The target is a non-specific serine/threonine protein kinase from Helianthus annuus, possibly a single domain of it.

Target sequence: MCKMGKMKKLLMIQNNFTGGLPENYASCTSLIRLRVKNNSLSGRVPFGIWSLPNLGITDLEMNQFEGQVGRNIGEAKSLAHLFLANNRFSGELPMEISNASSMVEIRLTSNLFSGEIPVILVA

Starting nanobody binder, numbered sequentially along the chain: QVQLQESGGGSVQAGGSLRLSCVASGSNLGILRVDWYRQAPGKQRELVAGIFSGRPPRYGDFVKGRFTISRDNAKNTVYLQMDSLKPEDTAVYYCAALIMTNPARARLYWGHGTQVTVSS

In silico complex, binder last:
Amino acid sequence: MCKMGKMKKLLMIQNNFTGGLPENYASCTSLIRLRVKNNSLSGRVPFGIWSLPNLGITDLEMNQFEGQVGRNIGEAKSLAHLFLANNRFSGELPMEISNASSMVEIRLTSNLFSGEIPVILVA
Amino acid sequence: QVQLQESGGGSVQAGGSLRLSCVASGSNLGILRVDWYRQAPGKQRELVAGIFSGRPPRYGDFVKGRFTISRDNAKNTVYLQMDSLKPEDTAVYYCAALIMTNPARARLYWGHGTQVTVSS
């Protein structure tokens, strides 16, 4: 699927795709955008996807993904938009999410997350 | 409405010090990250410092130990202590914060900026 390490965009919005994200996407370091919103995808997100170095948009919204956000998300140097709403993600957000220094927008609504959000200040 | 307010800017002689403050206002805010940026006329905005949960602060290469970012949870304030100031530090300084403003949603907010002027 990641043809010769050249794939930059994976856009599969509002389709009838099912099953999980292929494990080999976790090594697609050329990927800049991953947008699979509004499908019937399920299973756990391959761990390496959370830390892809050039990925700026991770849009998994409106699927049936499960499991936790990986602690390696703190290594995601380009990640600006993390859209996870309307899935079955669970557990606590890792504190490392604050280390994703390019982050400008996060959406987590309608999931099974628990615990405290790892903030540095509460106002 | 969420608002970020910088303060503490002003004019100083080279070698002097200033302490900038960044305060977020609003209710039920969770602040995930705070950065300081600066922009001089005709130049691109550049990172000065950033403060995180669970990691040491980061600094732009030009800082070279002269600036320190810190926080005071009792006052809900992030500070930038700027020592050994040089004319090259003259710029508008901005704070930016990644803020959780309603359940499970965060966005980046910017302050309006505070002028720092360093004369030789």

Every structure and every effect on binding described here is computed, and none is measured in a laboratory.

## Round 1: L98→G

Is complex formation favoured or disfavoured by L98→G in the binder's CDR3? Strongly disfavoured, according to the prediction.

L98 rests against M103 and V104 in a target loop, and with glycine the binder cannot be placed reliably. Removing the side chain probably costs hydrophobic packing and loosens the backbone. The starting design remains our template, the best design so far, on which the next mutation is made.

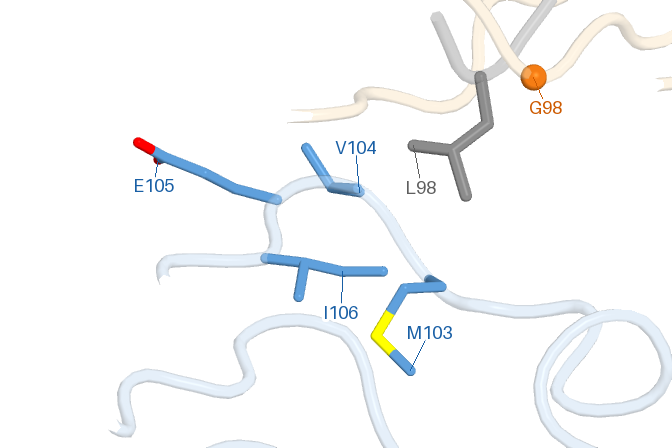
L98→G beside target M103, V104, E105 and I106, with the old side chain gray, the new residue orange and the target's residues blue. These views use one predicted model apiece and draw its polar contacts as dashes; some don't hold up in repeat predictions, and the text doesn't count them.

## Round 2: M100→F

What would you expect M100→F in CDR3 to do to binding strength, if anything? It is predicted to strengthen it.

M100 touches target I117, while F100 reaches both I117 and L108 of the target. A rigid aromatic ring may cover these hydrophobic residues better than flexible methionine does. In CDR1, binder L32 trades target V119 for I97 and S98, and binder I31 loses its packing against target I120. F100 joins the template.

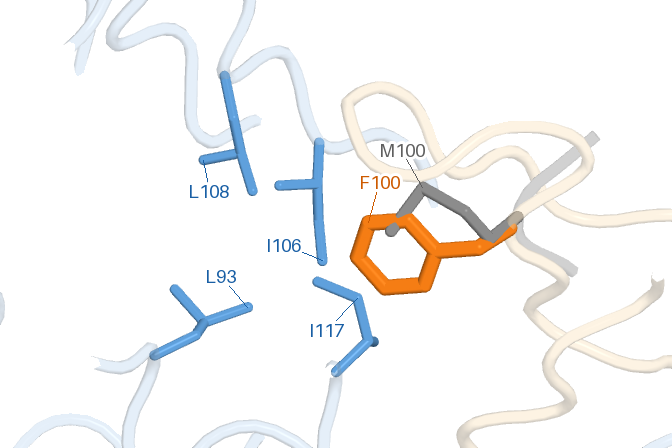
M100→F with target L93, I106, L108 and I117.

## Round 3: I51→L

Is it correct to say that I51→L, in CDR2, outperforms the template? No, predicted binding is on par.

I51 only grazes I120 on a target strand, whereas leucine settles against it. The closer fit brings no evident gain, so the template keeps I51.

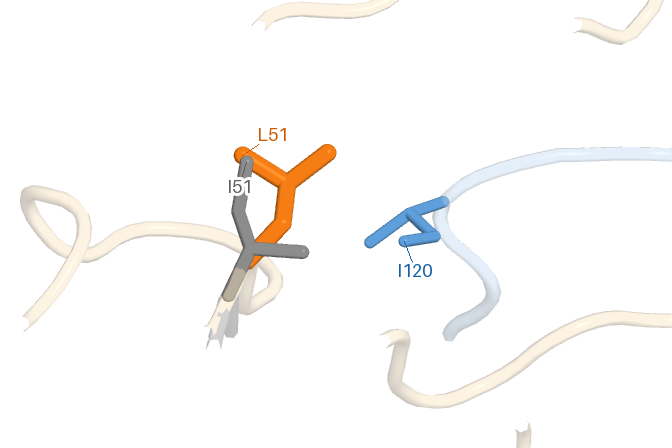
I51→L beside target I120.

## Round 4: A106→W

In terms of binding, is A106→W in CDR3 an improvement or a regression? A large regression, as modelled.

A106 lies against target I106, and their backbones share a hydrogen bond. Tryptophan keeps both interactions and adds target L93, I97 and I117, but the surroundings rearrange. Binder I31, L32 and F100 pick up target I120, I117 and V119, respectively. Meanwhile, binder L32 leaves target I97 and S98, and binder S53 loses its hydrogen bond to S98.

The bulky ring may wedge the binder away from the target helix, costing more than the new contacts return. A106 stays.

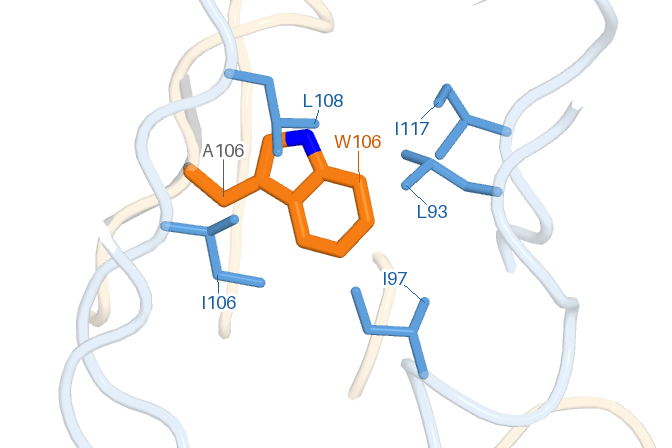
A106→W among target L93, I97, I106, L108 and I117.

## Round 5: F100→P

Does F100→P favour or disfavour the complex? It is predicted to disfavour it heavily.

F100 covers target L108 and I117, but the proline variant finds no dependable binding position. Proline has less reach and restricts the backbone, and either property could upset CDR3. The template retains F100.

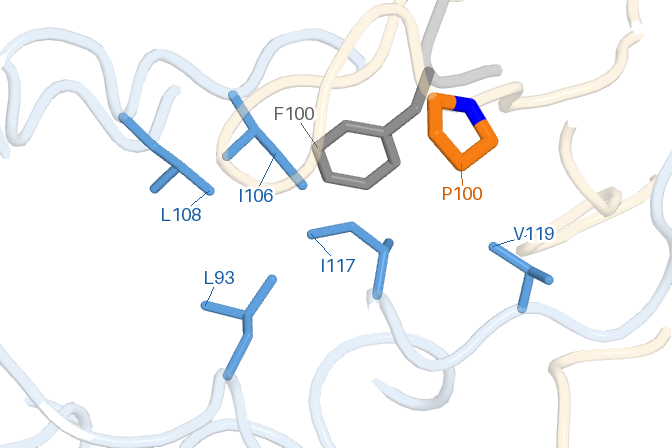
F100→P laid onto the earlier design's pose, with target L93, I106, L108, I117 and V119.

## Round 6: R33→Y

What, if anything, should R33→Y in CDR1 do to the strength of binding? Weaken it greatly, the prediction says.

R33 hydrogen-bonds to the backbone of target A100 and M103 and leans on S101. With tyrosine, no convincing complex emerges. Arginine's several hydrogen-bond donors suit a loop's carbonyl oxygens, an arrangement that tyrosine probably cannot reproduce. R33 is kept.

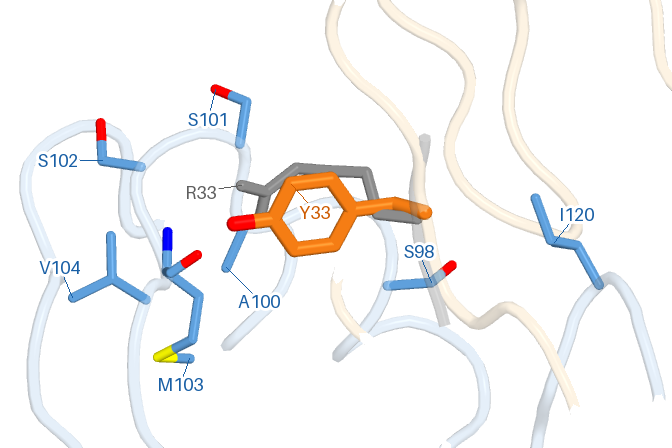
R33→Y superimposed on the earlier design's pose, near target A100, S101, S102 and M103.

## Round 7: S53→I

Would it be fair to say that S53→I, in CDR2, outperforms the template? Yes, it is predicted to bind better.

S53 uses its backbone to hydrogen-bond with target S98 and N99. Isoleucine keeps the S98 bond and nestles against target M95, S98, P118, V119 and I120. It seems to fill a largely hydrophobic space between the helix and the target's C-terminal stretch.

Elsewhere, binder I31 regains its packing against target I120, binder L32 adds a backbone hydrogen bond to target S98, and binder F100 exchanges target L108 for L93. The template now carries both I53 and F100.

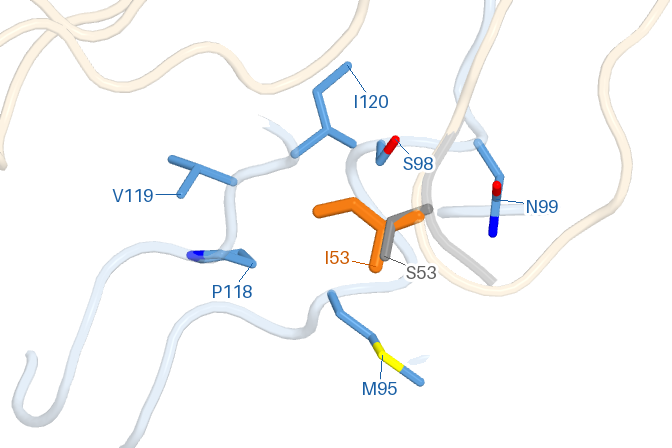
S53→I with target M95, S98, N99, P118, V119 and I120.

## Round 8: L98→R

Is L98→R a step forward or a step back for binding? A long step back, by the computed result.

Leucine's packing against target M103 and V104 gives way to a complex too uncertain to interpret. A long, charged side chain is probably a poor match for these nonpolar neighbours. L98 remains.

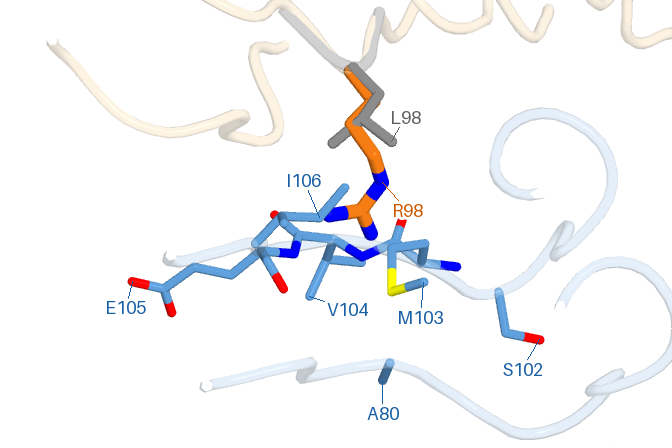
L98→R laid onto the earlier design's pose, near target S102, M103, V104, E105 and I106.

## Round 9: R33→Y alongside I53

With I53 now in the template, is complex formation favoured or disfavoured by R33→Y? Again strongly disfavoured in the prediction.

This time the binder docks differently. Where arginine engages target A100, S101 and M103, tyrosine lies against target I106, R107 and T109 and hydrogen-bonds to the backbone of target L108 and T109. These contacts apparently do not make up for the original arrangement, and the template is unchanged.

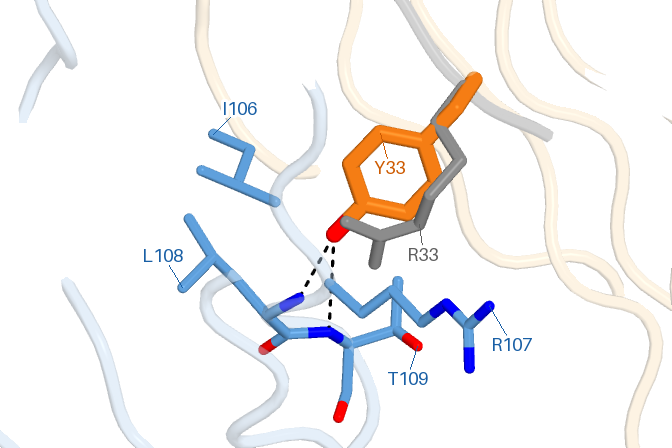
R33→Y with the old binder laid onto the new pose, beside target I106, R107, L108 and T109.

## Round 10: R33→K

What would you expect from R33→K, which keeps the positive charge? Predicted binding is far weaker.

The lysine variant has no trustworthy placement on the target, so charge alone seems insufficient. Bridging the backbone of target A100 and M103 probably takes arginine's broad, flat guanidinium group. R33 stays.

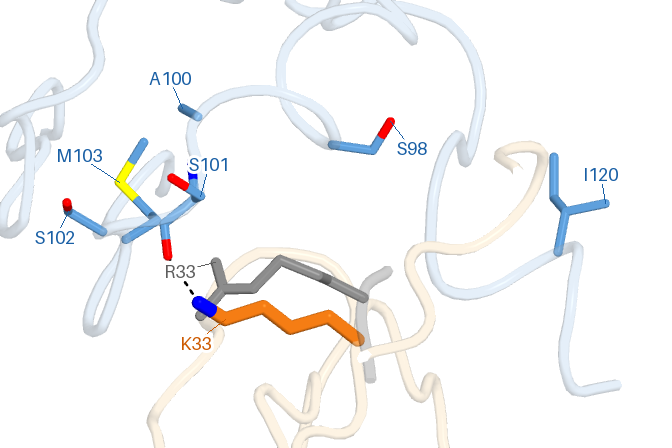
R33→K near target S98, A100, S101, S102 and M103.

## Round 11: L98→F

Can we say that L98→F outperforms the template? No, it is predicted to underperform.

Phenylalanine preserves leucine's contacts with target M103 and V104 and extends to E105 and I106. Its hydrophobicity may explain why the loss is milder than with glycine or arginine, but the ring presumably fits less comfortably despite touching more. The template keeps L98.

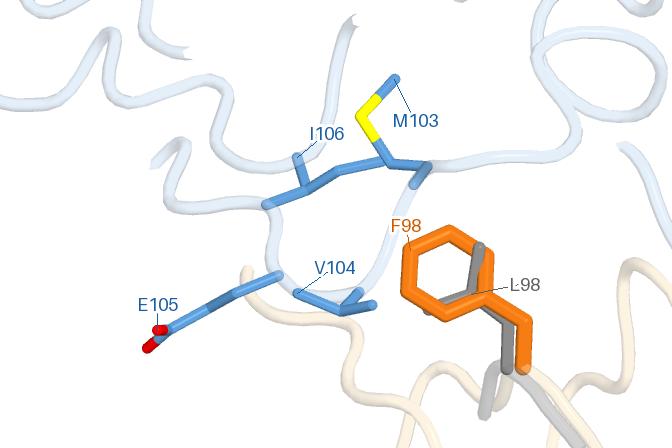
L98→F with target M103, V104, E105 and I106.

## Round 12: R55→T

For binding, is R55→T in CDR2 an improvement or a regression? Neither, as it is modelled on par with the template.

R55 rests against N99 of the target helix, and threonine hydrogen-bonds to that residue instead. One modest interaction appears to replace another, and R55 is retained.

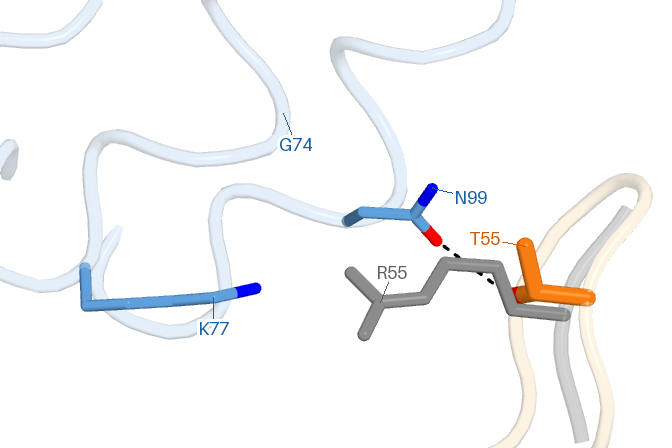
R55→T with target G74, K77 and N99.

## Round 13: R55→K

Is the complex favoured or disfavoured by R55→K? Neither, since its predicted formation is about the same.

Lysine lies against target N99 as arginine does. Unlike binder position 33, this site seems to have no need of a guanidinium group. The mutation is not carried forward.

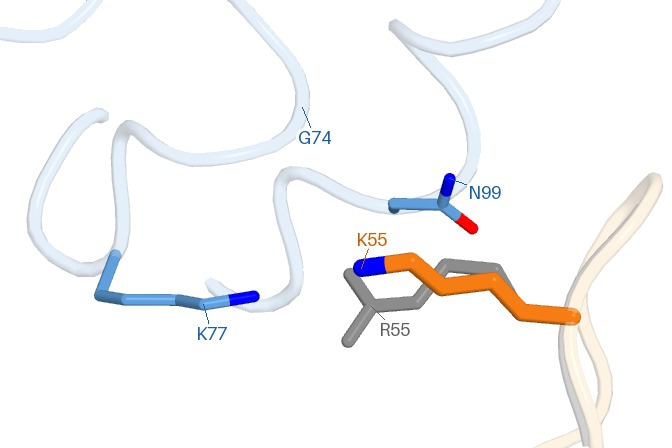
R55→K beside target G74, K77 and N99.

## Round 14: L98→I

What do you suppose L98→I does to binding strength? It is computed to weaken it sharply.

Leucine sits against target M103 and V104, but isoleucine only brushes M103, and binder L32 also loses target P118. The two side chains match in size and are similarly hydrophobic, which points to shape: branching nearer the backbone probably puts the bulk out of reach of the target loop. L98 holds its place.

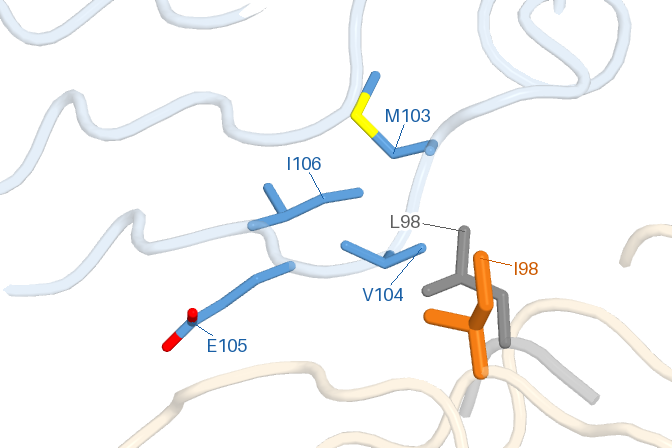
L98→I next to target M103, V104, E105 and I106.

## Round 15: L108→M

Is it true that L108→M, in the binder's CDR3, outperforms the template? No, the two are about level in predicted binding.

Both residues touch target V104 and form a hydrogen bond with it from backbone to backbone. Methionine appears to do the same job, and the template keeps leucine.

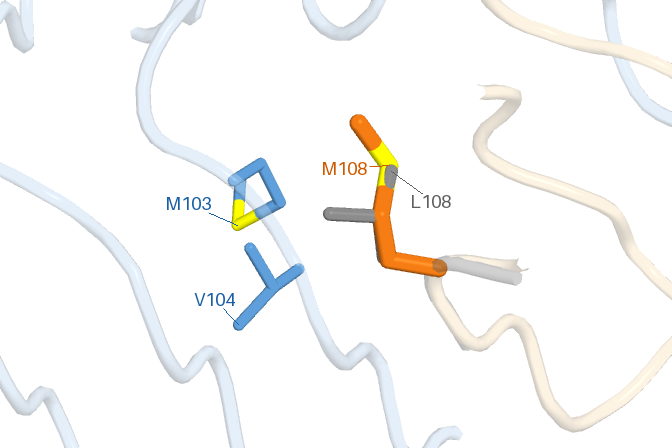
Binder L108→M with target M103 and V104.

## Round 16: L29→V

Does L29→V in CDR1 improve binding or set it back? Neither, according to the prediction.

L29 contacts target A123 through packing and a backbone hydrogen bond, while valine meets target I117 instead. The exchange may simply balance out. L29 is kept.

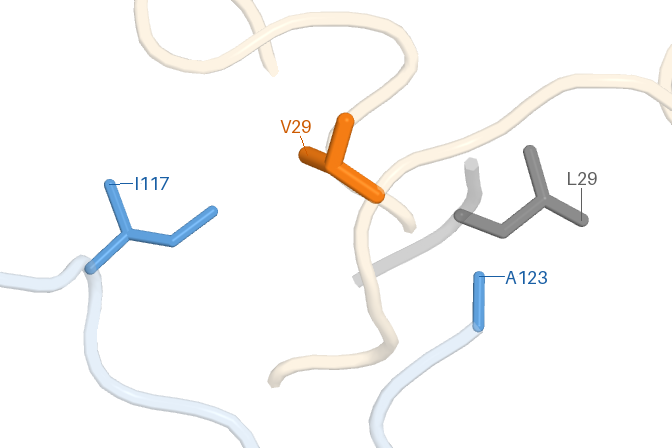
L29→V with target I117 and A123.

## Round 17: G26→W

Is complex formation favoured or disfavoured by G26→W in CDR1? Neither, as it is predicted to be essentially unaffected.

Neither glycine nor tryptophan makes lasting contact with the target. Binder L29 loses its hold on target A123 without evident cost, suggesting that this contact is dispensable. G26 stays.

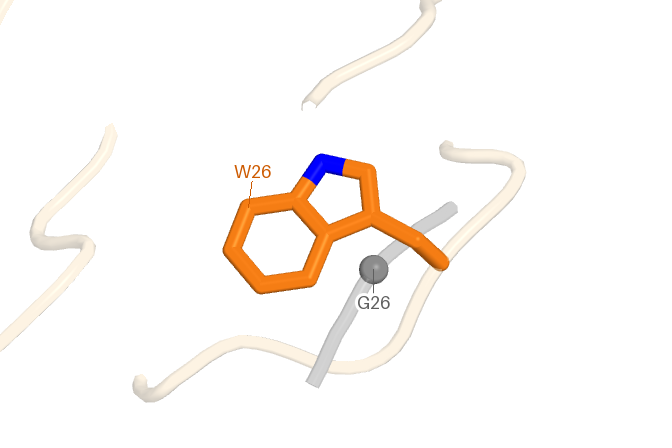
G26→W, with no target residue close enough to be drawn.

## What this target asks of a binder

The best design combines M100→F and S53→I, and is predicted to bind far better than the starting nanobody, with a confidently modelled interface.

Its sequence: QVQLQESGGGSVQAGGSLRLSCVASGSNLGILRVDWYRQAPGKQRELVAGIFIGRPPRYGDFVKGRFTISRDNAKNTVYLQMDSLKPEDTAVYYCAALIFTNPARARLYWGHGTQVTVSS

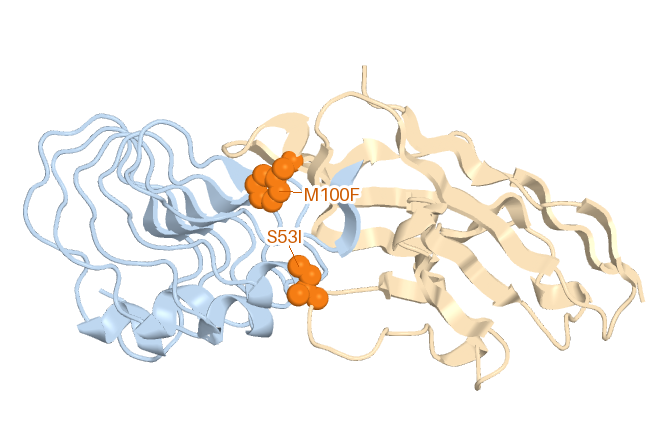
The whole final complex, with the target pale blue, the binder pale orange and the side chains from S53→I and M100→F as orange spheres.

The predictions favour well-fitted hydrophobic side chains at two binder positions: isoleucine at 53, against target M95 and P118 to I120, and phenylalanine at 100, against target L93 and I117. They also favour keeping arginine at 33 to bond with the backbone of target A100 and M103, and leucine at 98 to fit against target M103 and V104.

Backbone pairing supports these contacts: binder A104, A106 and L108 meet target L108, I106 and V104, respectively, and binder I31 meets target I120 and L121. Binder positions 26, 29, 51, 55 and 108 tolerate the mutations tried, without predicted gain.

The predictions argue against tryptophan at binder position 106, proline at 100, and every replacement tried at 33 and 98, even close relatives such as lysine and isoleucine. On this surface, a side chain's shape appears to matter more than how many residues it touches.